# Exploring an antibody interface on a DapH/DapD/GlmU-related protein

A tryptophan, the only one in the target sequence, sits in a loop at the site studied here, which also includes valines, tyrosines and a run of charged residues. The target is a DapH/DapD/GlmU-related protein from Erysipelotrichales, possibly a single domain of it.

Target: MDFLKRAQGLEFAYPIVIEDDVWLGANVIVMPGITIGKGAVIGAGSIVTKNIPPYVVAYGNPCQVQKKLIEDKA

The binder is an antibody Fv.

Starting design: VH: EVHLVESGGGLVQPGRSLRLSCAASGFTISGRDMHWVRQAPGKGLEWVSDIDGDDDDTGYADSVKGRFTVSRDNAKNSLYLQMNSLRGEDTAIYYCAKFVFSLMPELTPEDGVWGQGTTVTVSS VL: DIQMTQSPILLSASVGDRVTITCRASQSVFKFLNWYQQRTNGSPRLLIYAGSRLYSGVPSRFSGSGSGTDFTLTINSLQPDDEADYYCQQLFYTGQYTFGAGTRLEIK

Predicted complex (target, then binder):
């Protein structure tokens, strides 16, 4: 995490937060200021430009939430 | 006991329409992710369509997109597949199913249940 | 689109044997992989979910392993009723829900 802030050079750093139990595929890019919620699974090659809620599958460029891992009853 | 029962299959000519039904018992279909899967004679399983339990958003395989529509009727506890502009390659047994999408060990009784299938034959 | 490759396509074995069927995904599906059995004239029956978890009512001689791209289904002490087609399915790429092409298991 800290190296990503430093790689931005002279700009103000916006923290990236990866909560517990997150699984990231290979080559995921996370933009500054993003939180990835607990238990989220992010597909390989995704570009995460918005916060990701907990316990979801998400992927793509831009990364979109695809499905909840916890099913609600109606 | 949880059951899914498909119906509405039959012999139809190319270009015609058919509506499949899937009646659920032992659980309420409302709020559940539900799927259609088909199997052409002598071939493997092919995912066709789903309807999302949270918002009823629908998905389709490229081979049926624009021709098939999935829907549900919560009052009848039933899933439907409207099949328009049928082609010979749509000939298959059609199953409705509730997939197991969980990484956790606790499942509900309806998770992983498949129907017995209904046969659609598209032929001149 | 994600490719799911099963091998072997055809497997012949004897009662009591241990058999292994493999499934390879072209991209990681993490643990979102299910295994199904389909007997002649039957509907698919879930055996294994989440890569390795045994579905309720499935005999413990069935087991699954793997994560990411490489998965195996193992049947220990093969029984006559195990003659069937077997399919893997990835569920990570939800717009595809891709099945493998299947493995036919024949009992000698």
């Amino acid at each position: 995490m800290d190296f990503l802030k430093r790689a931005q050079g002279l700009e103000f750093a916006y923290p990236i937060v990866i909560e517990d139990d997150v699984w990231l595929g290979a080559n995921v890019i996370v933009m500054p200021g993003i939180t990835i919620g607990k238990g989220a699974v992010i597909g390989a090659g995704s570009i995460v430009t918005k916060n990701i809620p907990p316990y979801v599958v998400a992927y793509g460029n831009p990364c979109q939430v695809q499905k909840k891992l916890i099913e609600d009853k109606a | 006991e949880v059951h899914l029962v498909e119906s509405g299959g039959g012999l139809v000519q190319p270009g015609r329409s058919l509506r499949l039904s899937c009646a659920a018992s032992g659980f309420t279909i409302s709020g559940r992710d539900m799927h259609w899967v088909r199997q052409a004679p002598g071939k493997g399983l092919e995912w066709v369509s789903d309807i999302d339990g949270d918002d009823d958003d629908t998905g389709y395989a490229d081979s049926v997109k624009g021709r098939f529509t999935v829907s549900r009727d919560n009052a009848k506890n039933s899933l439907y597949l409207q099949m328009n502009s049928l082609r010979g390659e749509d000939t298959a047994i059609y199953y409705c199913a509730k997939f197991v999408f969980s990484l956790m060990p606790e499942l509900t009784p309806e998770d992983g249940v498949w129907g017995q299938g209904t046969t659609v034959t598209v032929s001149s | 689109d994600i490719q799911m490759t099963q091998s072997p396509i055809l497997l012949s074995a004897s009662v009591g044997d241990r058999v292994t069927i493999t499934c390879r995904a072209s991209q990681s599906v993490f643990k979102f992989l299910n295994w199904y059995q389909q007997r002649t004239n039957g509907s698919p029956r879930l055996l294994i979910y989440a890569g390795s978890r045994l579905y309720s009512g499935v005999p413990s001689r069935f087991s699954g392993s793997g994560s990411g791209t490489d998965f195996t289904l193992t049947i220990n002490s093969l029984q006559p009723d195990d003659e069937a087609d077997y399919y893997c399915q990835q569920l990570f790429y939800t717009g595809q829900y891709t099945f493998g092409a299947g493995t036919r298991l024949e009992i000698k």

All structures and binding effects here come from computation, not experiment. Numbering is sequential along each chain. Binder residues are marked VH or VL, and unmarked residues belong to the target. Each mutant is built on and compared with the template, the best design so far.

## 1. VH Ser30Pro, VH Gly31Gln, VL Phe30Leu

What happens when both CDR1 loops change together?

Result: Predicted affinity falls sharply, and the Fv cannot be placed reliably. In the template, VL Phe30 lies against Trp23, Leu24, Gly25, Val41 and Gly43, while the two VH residues make little contact. Glycines leave backbone exposed, which a flat ring may cover better than leucine, though the VH changes could also contribute.

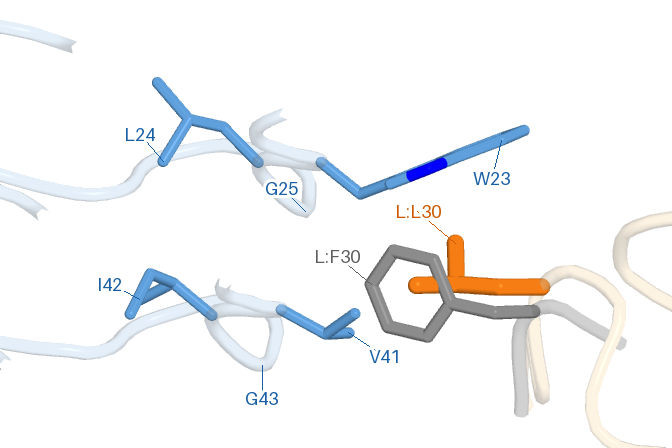
VL Phe30Leu near Trp23, Gly25, Val41 and Gly43, with the old side chain gray, the new one orange and the target's residues blue. Here and below, any dashes link polar atoms that lie close in one sampled model; the text follows the consensus of the predictions, so the two can differ.

## 2. VH Asp33Thr, VH Asp111Tyr, VL Tyr93Leu

How does the Fv fare with two fewer acids and a leucine in CDR-L3?

Result: The combination is computed to be unfavorable. VH Asp33 packs against Lys67, forms a salt bridge with it and makes a backbone hydrogen bond to Glu71; threonine offers only a hydrogen bond to Lys67. VL Leu93 still meets Tyr59, and VH Tyr111 finds no partner. The losses may outweigh reduced repulsion from Glu71 and new CDR-H3 contacts with Tyr55 and Ile70.

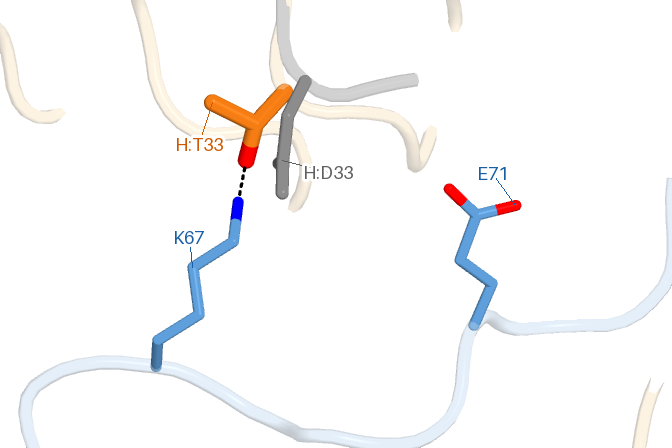
VH Asp33Thr with Lys67 and Glu71.

## 3. VH Phe101Tyr, VL Phe32Val, VL Thr94Gly

What follows from adding a hydroxyl in CDR-H3 and shrinking two VL residues?

Result: A large drop in predicted affinity, with no dependable pose. The template's two phenylalanines share Val57 and Leu69, and VL Phe32 also covers Val41. VL Thr94 rests on Lys67 and makes a backbone hydrogen bond to Tyr59. Lost hydrophobic cover, a buried hydroxyl or a looser loop could each be responsible.

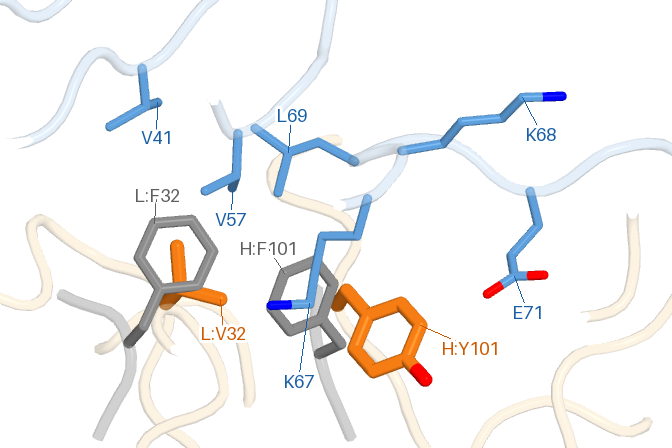
VH Phe101Tyr and VL Phe32Val with Val41, Val57, Lys67 and Leu69.

## 4. VH Ser30Ala, VL Phe92Val

How do smaller side chains in CDR-H1 and CDR-L3 compare?

Result: This mutant is computed to be strongly unfavorable, and its position on the target is uncertain. VH Ser30 has no lasting contact, whereas VL Phe92 spans Val41, Gly43, Val57 and Tyr59. The likelier cause is that valine is too short to bridge them.

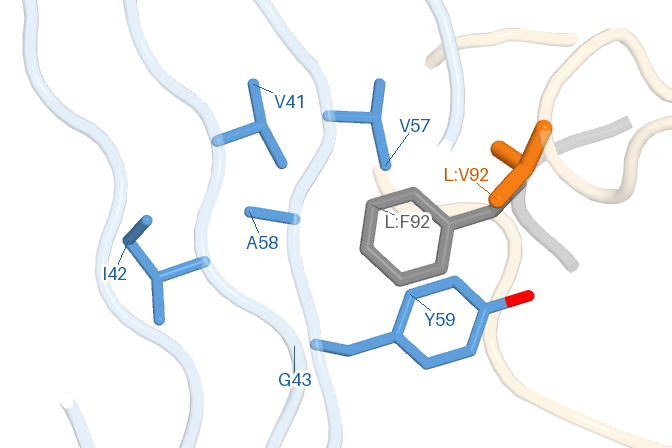
VL Phe92Val with Val41, Gly43, Val57 and Tyr59.

## 5. VL Phe30Val, VL Tyr93Gly

What is the effect of replacing rings in CDR-L1 and CDR-L3?

Result: Predicted affinity falls steeply, and no convincing complex emerges. VL Phe30 covers the patch beside Trp23, and VL Tyr93 leans on Tyr59. Valine and glycine offer far less surface, so both contacts probably suffer.

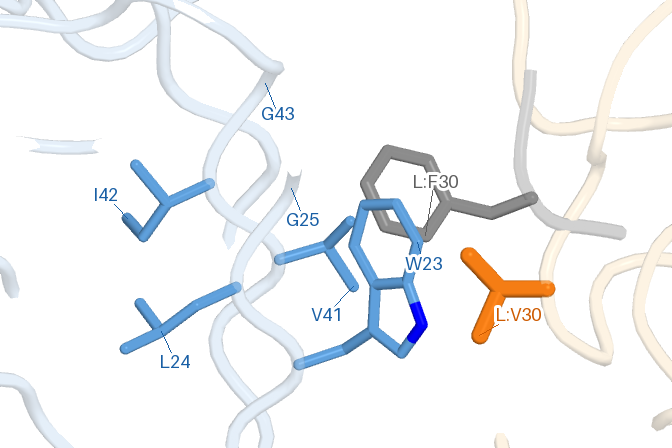
VL Phe30Val with Trp23, Gly25, Val41 and Gly43.

## 6. VH Ser30Gly, VH Phe101Met

What do a glycine in CDR-H1 and a methionine in CDR-H3 bring?

Result: Predicted affinity is essentially unchanged, and the template stays. VH Met101 keeps the contact with Lys67 but loses Val57 and Leu69, while VH position 30 remains off the target. VH Asp50 and VH Asp52 gain salt bridges to Lys67, which may offset the lost packing.

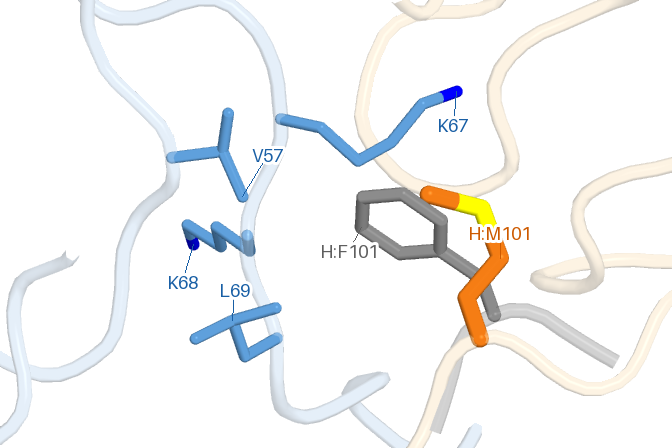
VH Phe101Met with Val57, Lys67 and Leu69.

## 7. VH Met104His, VL Tyr93Phe

What comes of adding a histidine to CDR-H3 and removing a hydroxyl from CDR-L3?

Result: Predicted affinity rises, and this mutant becomes the template. VH Met104 has no steady partner, but histidine settles against Tyr55, and VH Leu107 now reaches Tyr55 and Ile70. VL Phe93 keeps the contact with Tyr59, so that packing needs no hydroxyl. Three like-charge encounters with Glu71 and Lys73 also disappear. A better-seated CDR-H3 is a plausible explanation, though neither change is tested alone.

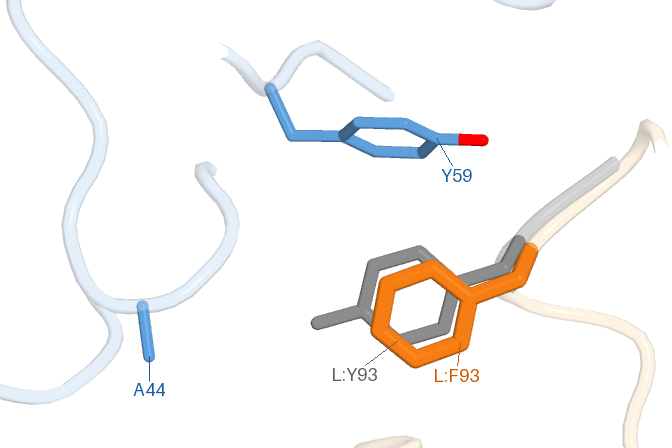
VL Tyr93Phe with Ala44 and Tyr59.

## 8. VH Phe101Trp, VH Thr108His

How does CDR-H3 respond to two larger side chains?

Result: The pair is computed to be unfavorable. VH Trp101 adds Lys68 to the phenylalanine's contacts, and VH His108 only grazes Lys73. Meanwhile VH His104 and VH Leu107 leave Tyr55, and the latter also leaves Ile70. The extra bulk may shift the loop, gaining one contact at the cost of others.

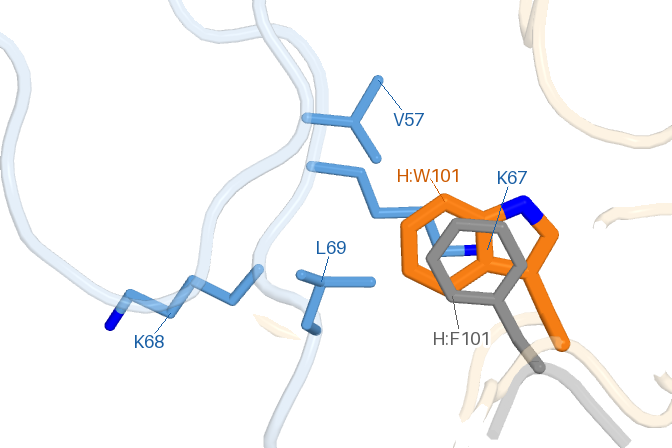
VH Phe101Trp with Val57, Lys67, Lys68 and Leu69.

## 9. VH His104Glu, VL Phe92Leu

What happens with an acid in CDR-H3 and a leucine in CDR-L3?

Result: Predicted affinity plunges, leaving no trustworthy pose. The template's VH His104 rests on Tyr55, and glutamate is a poor partner for an aromatic face. Leucine may also fail to span Val41 to Tyr59 as VL Phe92 does. Either could explain the fall.

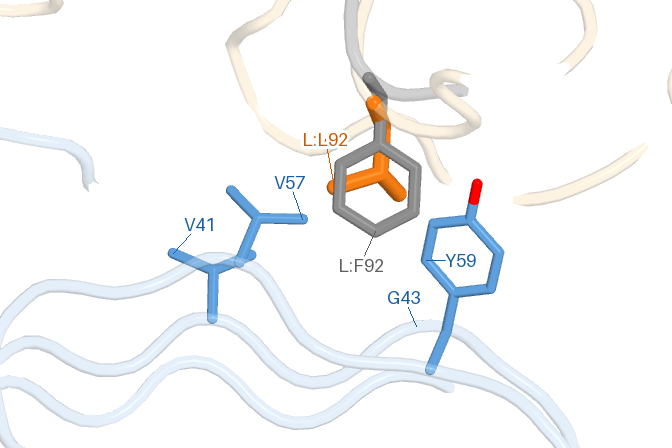
VL Phe92Leu with Val41, Gly43, Val57 and Tyr59.

## 10. VH Asp33Tyr, VH Pro109Arg, VL Gly95Ser

How does the Fv fare with an acid removed, a base added and a glycine replaced?

Result: The set is computed to be favorable, and all three changes enter the template. VH Tyr33 gives up the salt bridge to Lys67 but packs along Lys67 and Glu71, hydrogen bonds to the backbone of Lys68 and uses its own backbone to bond with Glu71. A ring suits the long aliphatic stems of these charged residues, which may be why this mutant fares differently from the one with threonine.

VH Arg109 only brushes Asp72, where proline rests on Lys73, and VL position 95 remains marginal beside Tyr59. VH Ser102 gains a hydrogen bond to the backbone of Leu69. No single change can be credited.

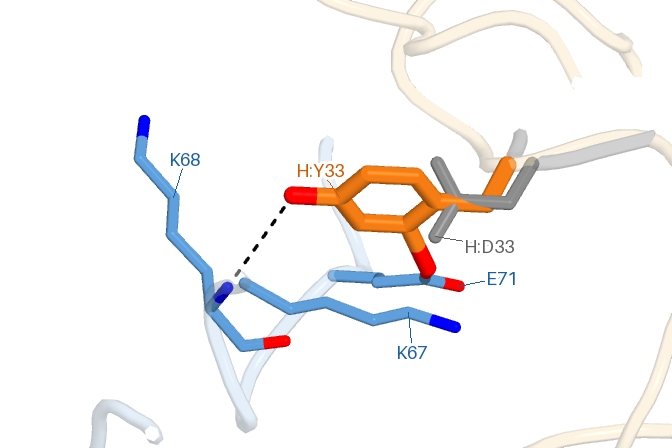
VH Asp33Tyr with Lys67, Lys68 and Glu71.

## 11. VH Lys98Tyr, VH Leu107Trp

What do two more aromatics in CDR-H3 do?

Result: Predicted affinity falls. VH Tyr98 trades the salt bridge with Glu71 for packing and a neutral hydrogen bond. VH Trp107 adds Leu69 to its contacts, but VH His104 loses Tyr55 and VH Thr108 loses Ile70. Both the missing charge and crowding in the loop are possible causes.

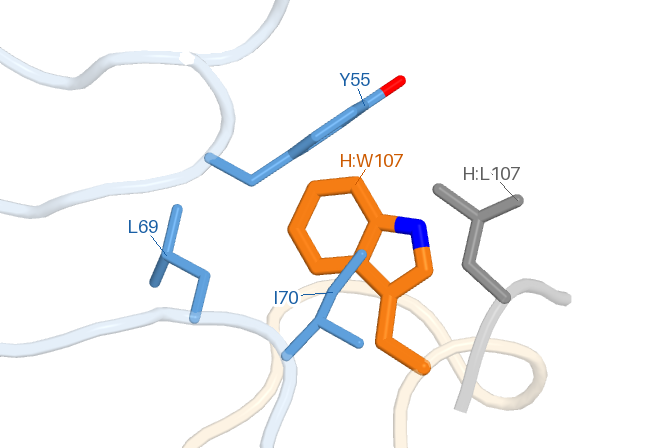
VH Leu107Trp with Tyr55, Leu69 and Ile70.

## 12. VL Thr94Arg, VL Tyr97Trp

How does CDR-L3 respond to arginine and tryptophan?

Result: These changes are computed to be highly unfavorable, and the docking becomes unreliable. In the template, VL Thr94 packs against Lys67 and VL Tyr97 hydrogen bonds to it. Arginine would bring a like charge near that lysine, while tryptophan lacks the hydroxyl and adds bulk.

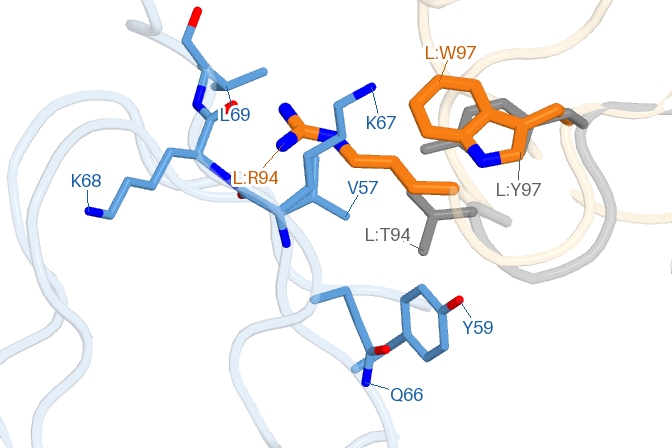
VL Thr94Arg and VL Tyr97Trp laid onto the template's pose, with Tyr59, Gln66 and Lys67.

## 13. VL Phe92Met, VL Phe93Leu

What happens when neighboring CDR-L3 rings become aliphatic?

Result: Predicted affinity drops. VL Met92 holds Val41 and Val57 but misses Gly43 and Tyr59, while VL Leu93 still touches Tyr59. VL Phe30 also slips off Gly25 and Gly43, and VH Ser102 loses its bond to Leu69. New hydrogen bonds from VL Leu91 and VL Thr94 apparently cannot make up for this thinner cover.

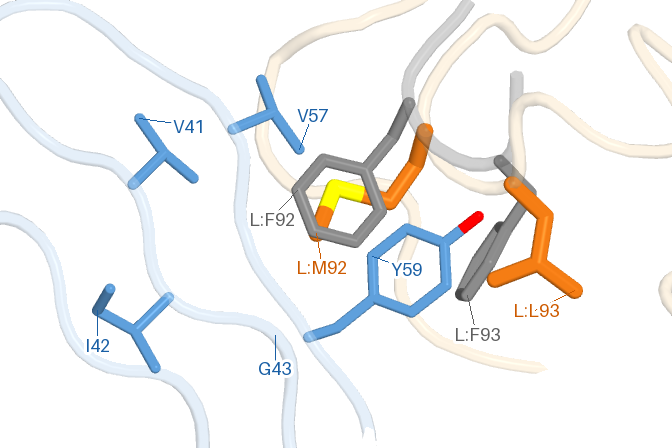
VL Phe92Met and VL Phe93Leu with Val41, Gly43, Val57 and Tyr59.

## 14. VH Leu107Tyr, VL Phe32Tyr

What is the effect of a new tyrosine in each chain?

Result: The fall in predicted affinity is large, and no pose is well supported. VL Phe32 sits among Val41, Val57 and Leu69, whose side chains offer a hydroxyl nothing to bond with. Tyrosine may also fit less well than VH Leu107 against Tyr55 and Ile70.

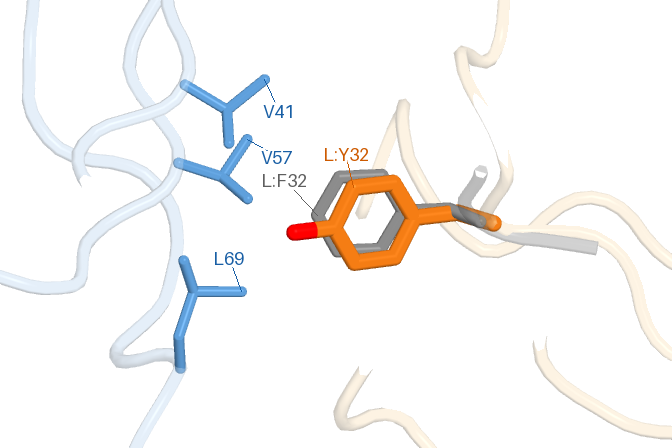
VL Phe32Tyr with Val41, Val57 and Leu69.

## 15. VH Leu107Phe, VL Tyr97Gln

What if CDR-H3 gains a ring while CDR-L3 gives one up?

Result: The exchange is computed to be unfavorable. VH Phe107 meets Tyr55 and Ile70, just as leucine does. VL Gln97 loses the hydrogen bond to Lys67, perhaps because it is shorter and more flexible. That loss is the clearer suspect, although the backbone of VL Leu91 picks up a bond to the same lysine.

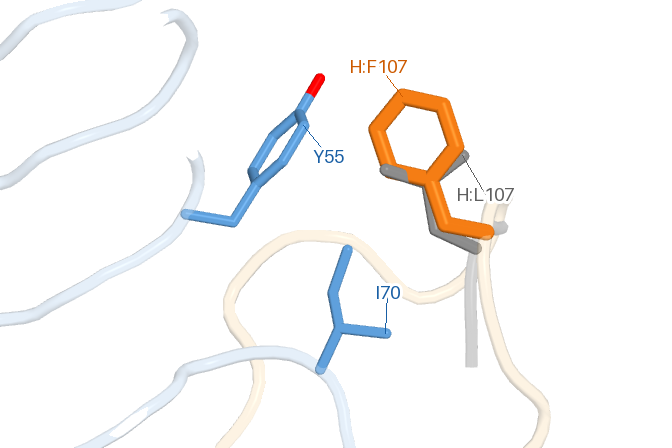
VH Leu107Phe with Tyr55 and Ile70.

## 16. VH Ser102Ile, VL Phe30Leu

How do branched hydrophobic residues fare in CDR-H3 and CDR-L1?

Result: Predicted affinity falls sharply, and the complex is poorly defined. Isoleucine lacks the hydroxyl with which VH Ser102 bonds to the backbone of Leu69, and leucine removes the ring beside Trp23. All three mutants lacking VL Phe30 behave this way, suggesting that the ring matters, although each carries other changes.

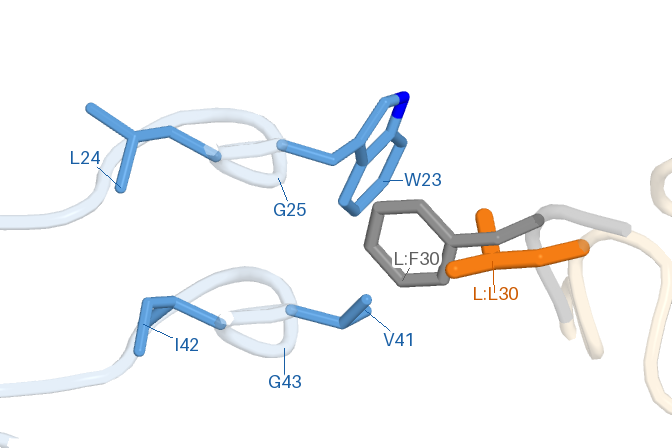
VL Phe30Leu with Trp23, Gly25, Val41 and Gly43.

## 17. VH Asp55Asn, VL Leu33Val

What do conservative changes in CDR-H2 and CDR-L1 bring?

Result: Predicted affinity rises, and both changes are kept. Neither position steadily touches the target before or after, so their contacts do not explain the gain. An indirect effect on loop shape or overall charge is possible.

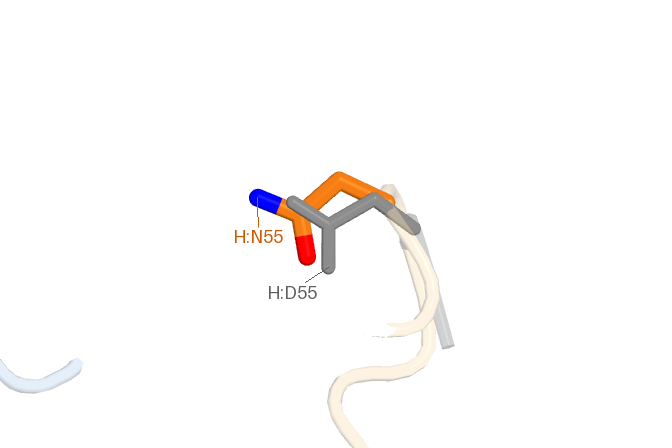
VH Asp55Asn, with no target residue close enough to be drawn.

## What the predictions favor

Mutant 17 is the best design overall, with a confidently modelled interface and predicted affinity far above the start. It carries Asp33Tyr, Asp55Asn, Met104His and Pro109Arg in VH, and Leu33Val, Tyr93Phe and Gly95Ser in VL.

Final design: VH: EVHLVESGGGLVQPGRSLRLSCAASGFTISGRYMHWVRQAPGKGLEWVSDIDGDNDDTGYADSVKGRFTVSRDNAKNSLYLQMNSLRGEDTAIYYCAKFVFSLHPELTREDGVWGQGTTVTVSS VL: DIQMTQSPILLSASVGDRVTITCRASQSVFKFVNWYQQRTNGSPRLLIYAGSRLYSGVPSRFSGSGSGTDFTLTINSLQPDDEADYYCQQLFFTSQYTFGAGTRLEIK

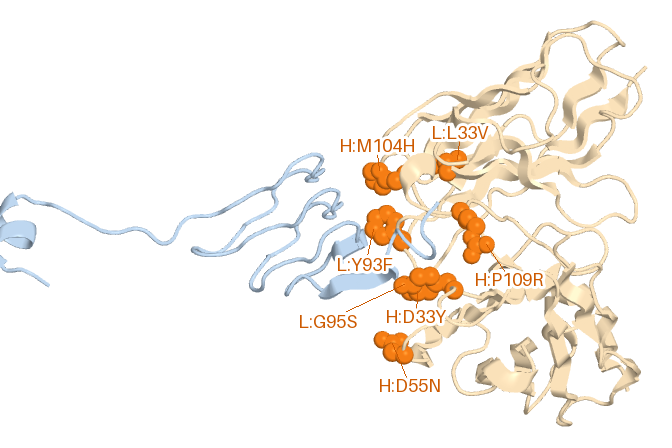
The whole final complex, with the target pale blue, the binder pale orange and side chains that differ from the start as orange spheres.

The predictions favor flat, nonpolar rings over the surface formed by Trp23, Gly25, Val41, Gly43, Val57, Tyr59 and Leu69. Phenylalanines at VL 30, 32, 92 and 93 supply them, helped by VH Phe101, where methionine is tolerated in one mutant. Tyr55 and Ile70 suit moderately sized partners, VH His104 and VH Leu107.

The charged stretch calls for matched charges and hydrogen bonds. VH Asp54 pairs with Lys68, VH Lys98 with Glu71 and VH Arg32 with Asp72. VH Tyr33, VL Thr94 and VL Tyr97 surround Lys67, while VH Ser102, VH Thr108 and VH Arg109 bond to the target's backbone.

Because changes always come in groups, the cautions are inferences. The predictions argue against shrinking the VL rings, adding a hydroxyl at VL 32, crowding CDR-H3 with larger aromatics, removing the partners of Glu71 or Lys67 without replacement, and placing a positive charge beside Lys67.